A small zinc finger poses an awkward chemical problem: much of its surface is loop, where exposed backbone groups and charged side chains sit beside prolines and aromatic rings. A binder must cover the nonpolar patches while repaying any polar group it takes away from water. Our target is a CHCC-type zinc finger domain-containing protein from Alphaproteobacteria, and we begin with a helical minibinder of 93 residues.

Target: MLECTSLYQNNKGETLEKLPKITNDEGKKRIVISYKKFNCLGASPPHDHPHIYLDMGEKEDIICPYCGTNFEYKA

Starting binder: HSGMSFAEAAARIVDEMRAEGASEKAIEAVRAMGSMIYIQNGGRVDDAYARKFRDNIEEVAERSGDKEFAAMKDEILALADRFTREARRYMSQ

Modelled complex:
């Protein structure tokens, strides 16, 4: 049923697989994004971590428990 | 030859920690954070790396909402200190 949750679409109306995938290859402590549900991958191989689904819920930020990247929501 | 790459050192350290019975959750956290701090610290495993690593673990434990991580914080800190020492050693051979 998770696969039945809402899927993100890009601005062209195309359905993304499930959710945006974010890498932090620049090593930023904080990344600003315009959505609250996404997958964090860490950095590109070989510095990646297991893909983890993150959902800010009602919050405006979330910290990845694998890599510690701070994601902030800004509409 | 000089030492291993960071990625090679990390893999070896993870294997050693797993063989010694460290929890998989703690191992994955240490490897993942260790890799991100490596990038943030300009590819150096020095005293600044160690400080950033410990600070990041404290912040994740306090702010991530991951209760399992928070319950394991002291184990993760100990593994991170060890990871840092061993990575330095393997990379500087």
């Amino acid at each position: 049923m998770l696969e039945c949750t809402s899927l993100y679409q890009n601005n062209k109306g195309e359905t993304l697989e499930k959710l945006p995938k974010i890498t932090n290859d620049e090593g930023k402590k904080r990344i600003v994004i315009s959505y609250k549900k996404f997958n964090c991958l860490g950095a590109s191989p070989p510095h990646d971590h297991p893909h983890i689904y993150l959902d800010m819920g009602e919050k405006e930020d979330i910290i990845c428990p694998y890599c510690g990247t701070n994601f902030e929501y800004k509409a | 030859h000089s030492g291993m790459s960071f990625a090679e050192a990390a893999a070896r350290i993870v294997d050693e920690m797993r063989a010694e019975g460290a929890s998989e959750k703690a191992i994955e956290a240490v490897r993942a954070m260790g890799s991100m701090i490596y990038i943030q610290n300009g590819g150096r495993v020095d005293d600044a790396y160690a400080r950033k690593f410990r600070d990041n673990i404290e912040e994740v434990a306090e702010r991530s909402g991951d209760k399992e991580f928070a319950a394991m914080k002291d184990e993760i800190l100990a593994l991170a200190d060890r990871f840092t020492r061993e990575a330095r050693r393997y990379m500087s051979q």

All structures and binding effects here are model predictions, and experiments might show otherwise. Every mutation is made in the binder, and each mutant is compared with the baseline, the best design so far.

Problem: Do Arg31 to Ile and Ile39 to Val, both in helix 2, do anything to binding at all?

Solution: Yes, they greatly weaken predicted binding. In the baseline, Arg31 hydrogen-bonds to the backbone of target Asp48, and Ile39 rests against target Gly27 and His47. Isoleucine's side chain cannot donate that bond, and valine has less reach. The mutant cannot be placed reliably on the target, and we cannot apportion the blame.

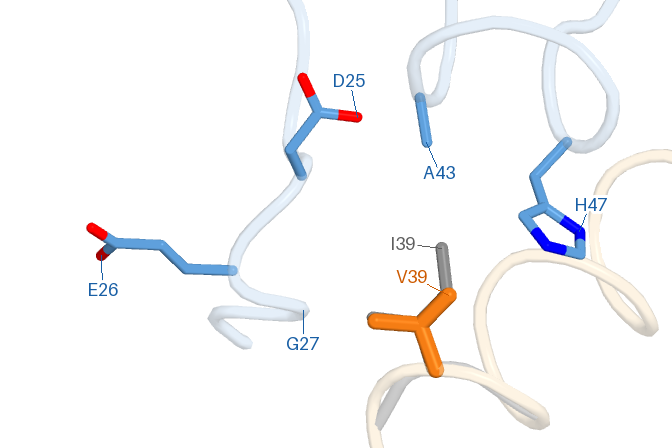
Ile39 to Val, overlaid on the baseline pose near target Glu26, Gly27 and His47, with the old side chain gray, the new one orange and target residues blue. Only one of the repeated predictions is pictured each time, with dashes for its possible hydrogen bonds; a bond that most other predictions lack is treated as absent in the text.

Problem: Is complex formation favoured or disfavoured by Glu59 to Asn, in helix 3?

Solution: Neither; predicted formation is about the same. Glu59 forms a salt bridge with target Lys29 and lies against target Ile63, whereas Asn59 only grazes Ile63. Binder Asn56 also loses its hydrogen bond to Lys29, but binder Ser64 gains contact with Ile63, which may compensate. We keep Glu59.

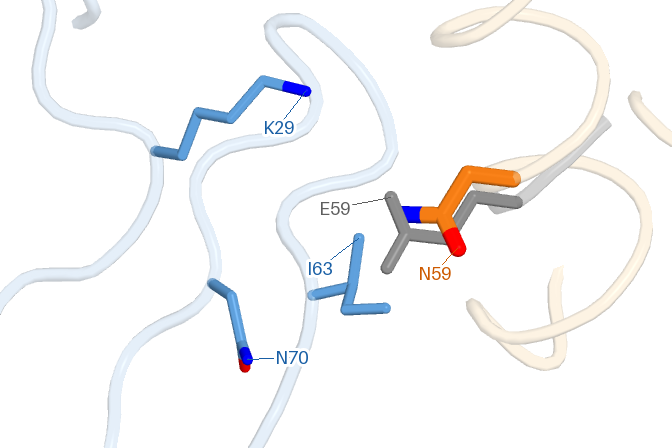
Glu59 to Asn, with target Lys29, Ile63 and Asn70.

Problem: Claim: Gln40 to Glu with Ser64 to Met makes a better binder. Agree or disagree?

Solution: Disagree; it is predicted to bind far worse. Gln40, in helix 2, touches target Gly27, and Ser64, in a loop, touches target Pro65. Added charge or added bulk could be responsible, but the mutant has no trustworthy pose to inspect.

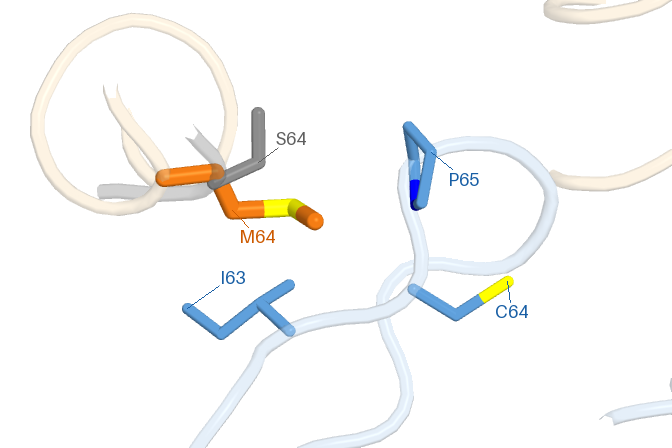
Ser64 to Met, overlaid on the baseline pose beside target Ile63, Cys64 and Pro65.

Problem: Does Asp66 to Trp, in that same loop, help or harm binding?

Solution: Neither, really, in the prediction. Both side chains lie against target Pro65, and binder Arg63 gains a hydrogen bond to target Asn70. Aromatic rings often suit proline, yet this one brings no evident advantage, so Asp66 stays.

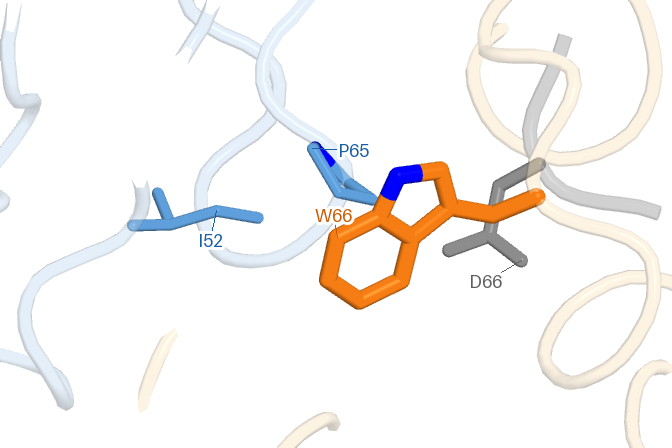
Asp66 to Trp, with target Ile52 and Pro65.

Problem: Does Tyr38 to Phe, in helix 2, change binding at all?

Solution: Not really; it is modelled as neutral. Tyr38 leans on target His47, while Phe38 scarcely reaches it. The hydroxyl and this contact seem to contribute little, and the baseline stands.

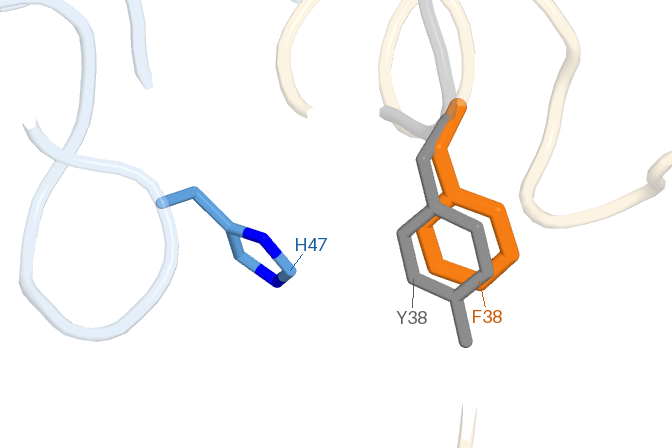
Tyr38 to Phe, beside target His47.

Problem: Do Ala19 to Lys and Met33 to Gln together favour or disfavour the complex?

Solution: They favour it in the prediction, and this mutant becomes the baseline. Position 19, in helix 1, has no lasting target contact either way. Met33, in helix 2, lies against target Tyr66 and Cys67, with a backbone-to-backbone hydrogen bond to Tyr66. Gln33 keeps the Cys67 contact and also bonds to the Tyr66 backbone. An amide plausibly suits this exposed backbone, though neither mutation is tested alone.

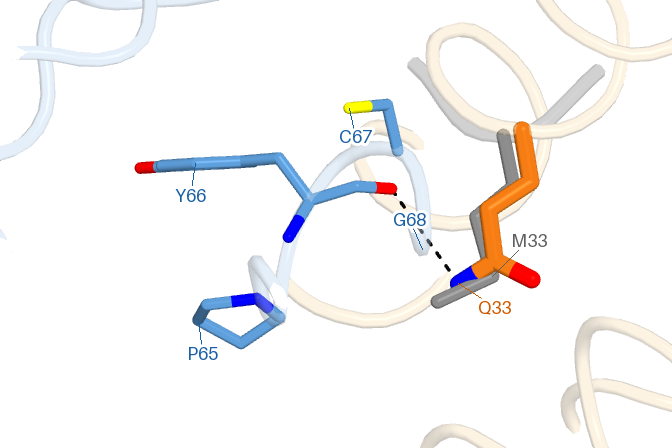
Met33 to Gln, with target Pro65, Tyr66 and Cys67.

Problem: Claim: Asn56 to Asp, in helix 3, improves on this baseline. Agree or disagree?

Solution: Agree; it is predicted to bind far better, and we carry it forward. Asn56 hydrogen-bonds to the backbone of target Cys67, whereas Asp56 forms a salt bridge with target Lys29. A charge added with almost no change in size probably explains the gain.

The interface also shifts. Binder Arg31 gains a hydrogen bond to the backbone of target His47, and binder Ala32 and Gln33 pick up target Cys67 and Tyr66, respectively. Meanwhile binder Phe6, Ala7 and Ser35 let go of target Pro46 and His47.

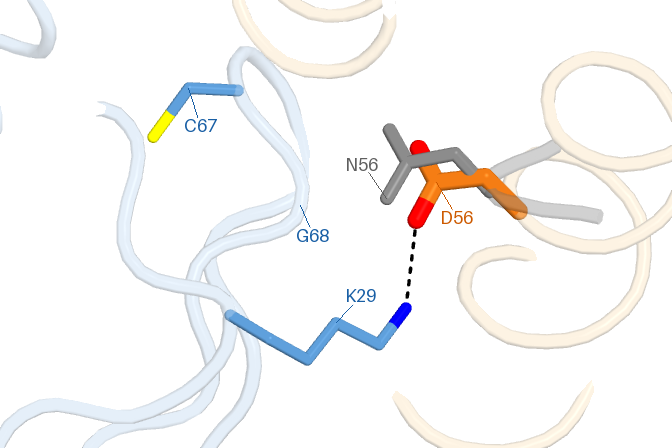
Asn56 to Asp, with target Lys29, Cys67 and Gly68.

Problem: Plainly, does Ile39 to Thr help or harm?

Solution: Neither; predicted binding hardly moves. Ile39 now covers target Glu26 and Gly27, and Thr39 retains only Gly27. This spot apparently tolerates a smaller, more polar side chain, but Ile39 stays.

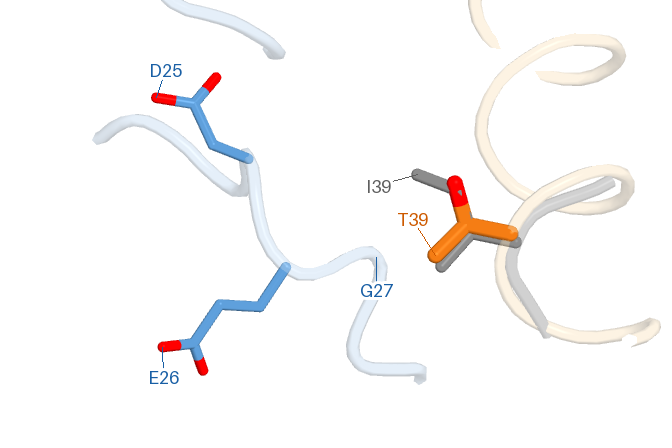
Ile39 to Thr, with target Asp25, Glu26 and Gly27.

Problem: Do Lys52 to Arg in helix 3 and Glu86 to Met in helix 4 affect binding?

Solution: Yes, they sharply weaken it in the model. Neither position holds a steady target contact before or after, so local contacts offer no explanation. Among other shifts, binder Arg31 trades the backbone of target His47 for that of Pro46, and binder Ala32 loses target Cys67. The effect may travel through the binder's own fold.

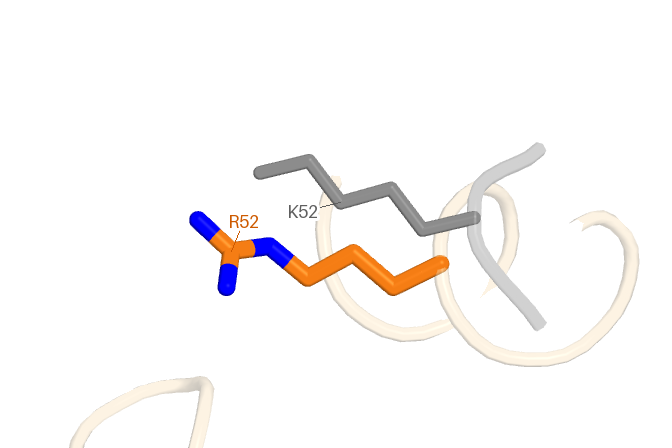
Lys52 to Arg, with no target residue near enough to draw.

Problem: Is the complex favoured or disfavoured by Glu28 to Asp with Asp66 to Phe?

Solution: Strongly disfavoured, the prediction says. Asp28, in helix 2, still meets target Pro50 and Tyr66, and Phe66 reaches beyond target Pro65 to Ile52 and Leu54. Binder Phe6 and Ser35 return to target His47, while binder Arg31 loses its bond to that residue's backbone. More nonpolar contact does not guarantee a better design.

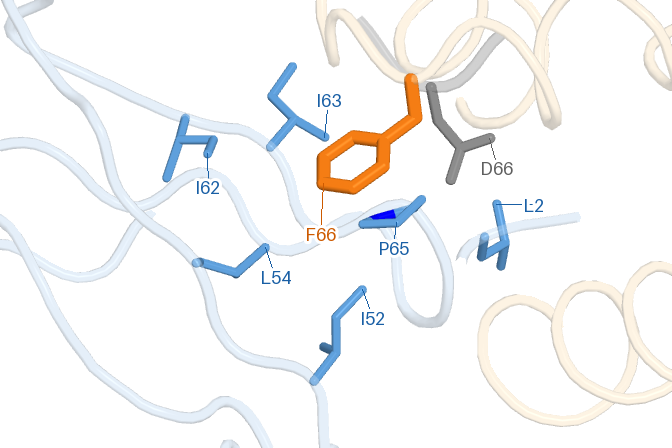
Asp66 to Phe, with target Ile52, Leu54 and Pro65.

Problem: Claim: Ala32 to Phe, in helix 2, makes a better binder. Agree or disagree?

Solution: Disagree; computed binding is much worse. Ala32 nestles against target His49, Tyr66 and Cys67. Phe32 exchanges Cys67 for Pro50, binder Glu28 loses both Pro50 and Tyr66, and the bond from binder Arg31 to target His47 disappears. The ring probably wedges the helix out of a seat sized for a methyl group.

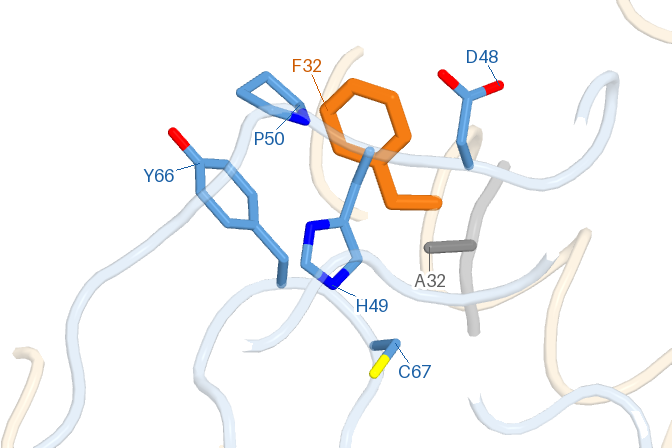
Ala32 to Phe, with target His49, Pro50, Tyr66 and Cys67.

Problem: Do Gln40 to Arg and Asp56 to Glu together help or harm?

Solution: They harm predicted binding considerably. Like Gln40 in this baseline, Arg40 hydrogen-bonds to the backbone of target Gly27, but it brings positive charge close to target Lys29. Glu56 keeps the Lys29 salt bridge and also touches target Gly68. Binder Arg31 again loses target His47. Repulsion, the longer acid or both could be at fault.

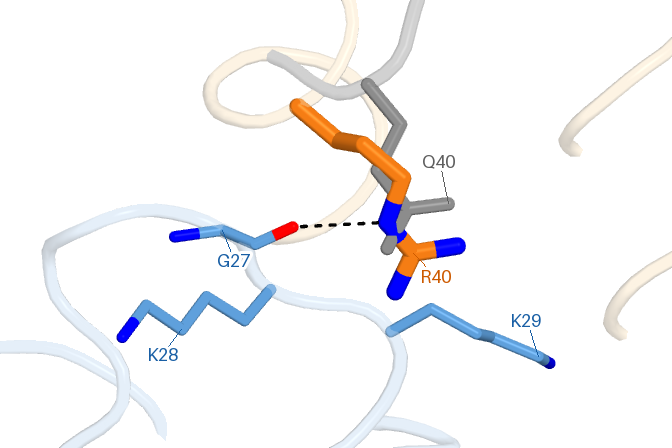
Gln40 to Arg, with target Gly27, Lys28 and Lys29.

Problem: Does Gln40 to Glu, on its own, do anything to binding?

Solution: Yes, it is predicted to weaken it. Glu40 gives up the hydrogen bond to the backbone of target Gly27 and merely brushes Gly27 and Lys29. A carboxylate cannot donate to a backbone carbonyl as an amide can, which may be why the nearby positive charge fails to rescue it.

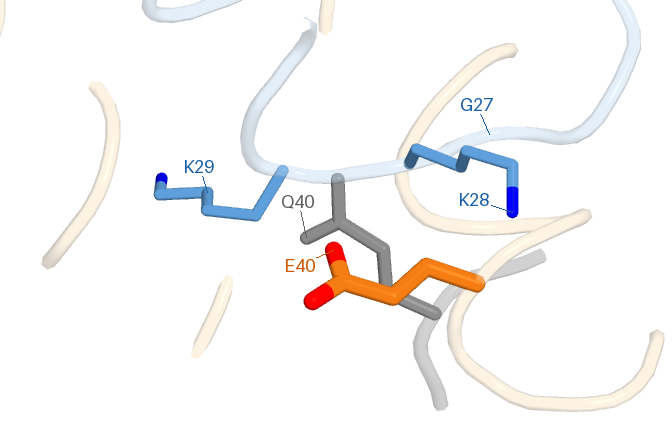
Gln40 to Glu, with target Gly27, Lys28 and Lys29.

Problem: Is complex formation favoured or disfavoured by Phe69 to Asn, in helix 4?

Solution: Heavily disfavoured in the model. Both residues only skim target Pro65, yet binder Arg31 loses target His47, binder Ala32 loses target Cys67, and the bonding of binder Gln33 to target Tyr66 changes. Perhaps the phenyl ring supports the binder's core and thereby positions helix 2.

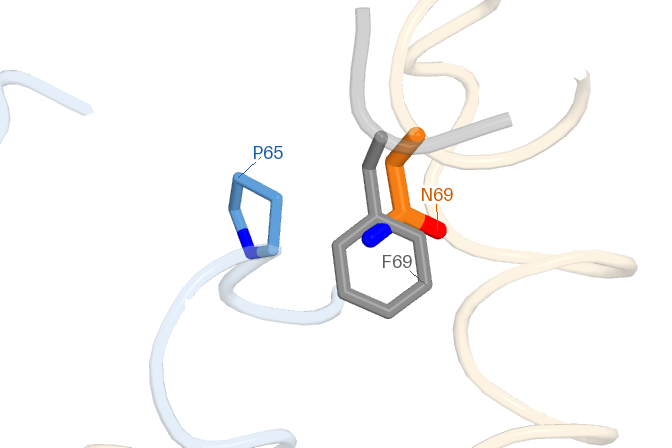
Phe69 to Asn, beside target Pro65.

Problem: Claim: Lys25 to Phe with Ala29 to Gly, both in helix 2, beats the baseline. Agree or disagree?

Solution: Disagree; it is expected to bind far worse. Phe25 settles against target Tyr66, which Lys25 only grazes, but Gly29 loses a faint contact with target Pro65, and binder Ala32 loses Tyr66. Glycine may loosen the helix, or the new ring may displace it; the pair cannot tell us which.

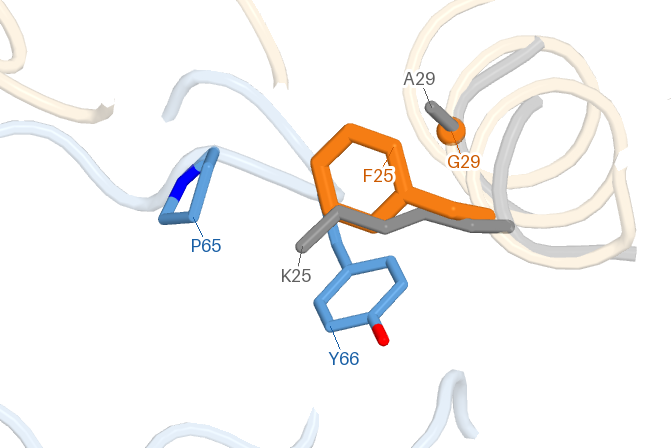
Lys25 to Phe and Ala29 to Gly, with target Pro65 and Tyr66.

Problem: Does Glu28 to Met help or harm?

Solution: It does great harm to predicted binding. Met28 preserves the contacts with target Pro50 and Tyr66, and binder Ala29 gains Tyr66, but the bond from binder Arg31 to target His47 goes. Similar length without the charge appears insufficient.

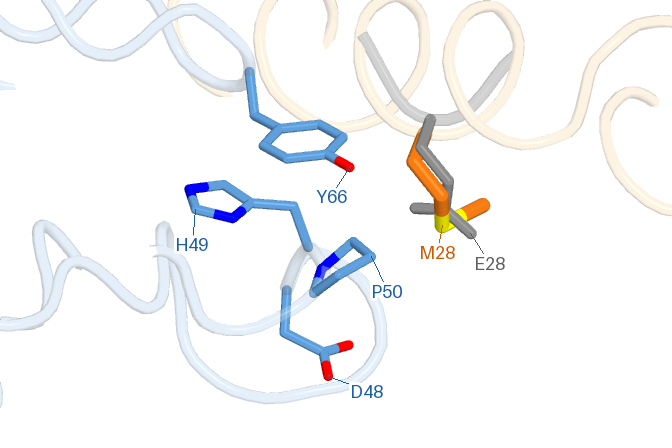
Glu28 to Met, with target His49, Pro50 and Tyr66.

Problem: Does Glu28 to Asp, by itself, affect binding?

Solution: Yes, it greatly weakens modelled binding, so it could account for the earlier loss alongside Phe66. Target Pro50 and Tyr66 remain in contact and binder Phe6 and Ser35 regain target His47, but binder Arg31 again loses its bond there. Taken with methionine, this suggests that position 28 needs both glutamate's reach and its charge, though its own contacts do not show why.

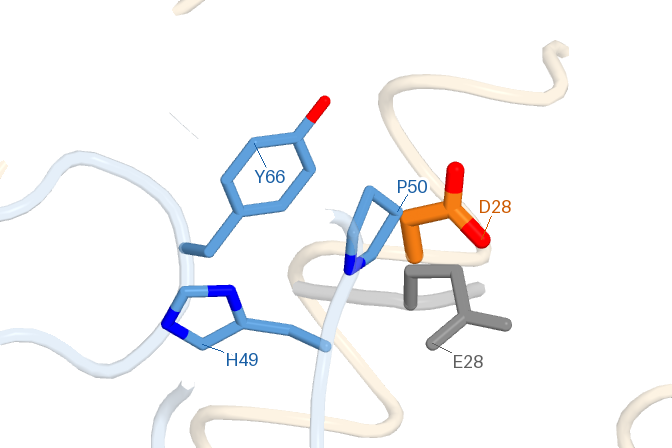
Glu28 to Asp, with target His49, Pro50 and Tyr66.

The best design overall carries Ala19 to Lys, Met33 to Gln and Asn56 to Asp. It is predicted to bind far better than the starting binder, with a confidently modelled interface.

Final binder: HSGMSFAEAAARIVDEMRKEGASEKAIEAVRAQGSMIYIQNGGRVDDAYARKFRDDIEEVAERSGDKEFAAMKDEILALADRFTREARRYMSQ

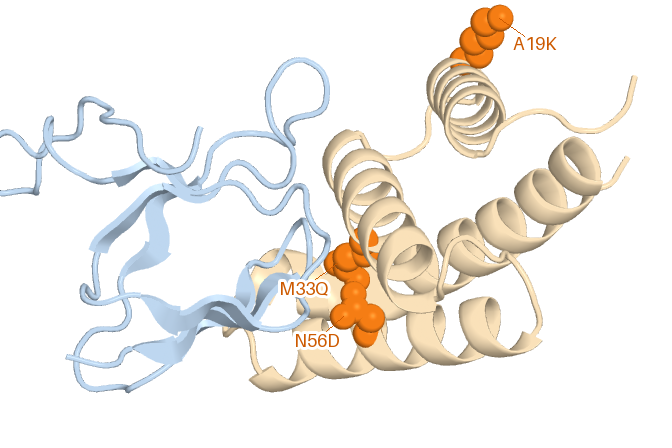
The final complex, with the target pale blue, the binder pale orange and side chains that differ from the start as orange spheres.

So what does this target want? On binder helix 2, the predictions favour glutamate at 28 against target Pro50 and Tyr66, and a small residue at 32 against His49, Tyr66 and Cys67. They favour hydrogen-bonding partners for the target's backbone: Arg31 for His47 and Asp48, Gln33 for Tyr66, and Gln40 for Gly27. On helix 3, the clearest gain comes from a short acid at 56 facing target Lys29. Binder Met36, Val60 and Arg63 add contacts but are never varied, while positions 38, 39, 59 and 66 each tolerate a substitution.

The predictions argue against bulk at 32, shortening or neutralising Glu28, an acid at 40, and possibly a positive charge there. They also warn against treating residues with little target contact, such as binder Phe69, as free to change. Above all, they favour keeping helix 2 closely seated, since many of the poorest mutants lose the bond from binder Arg31 to target His47 even as they gain contacts elsewhere.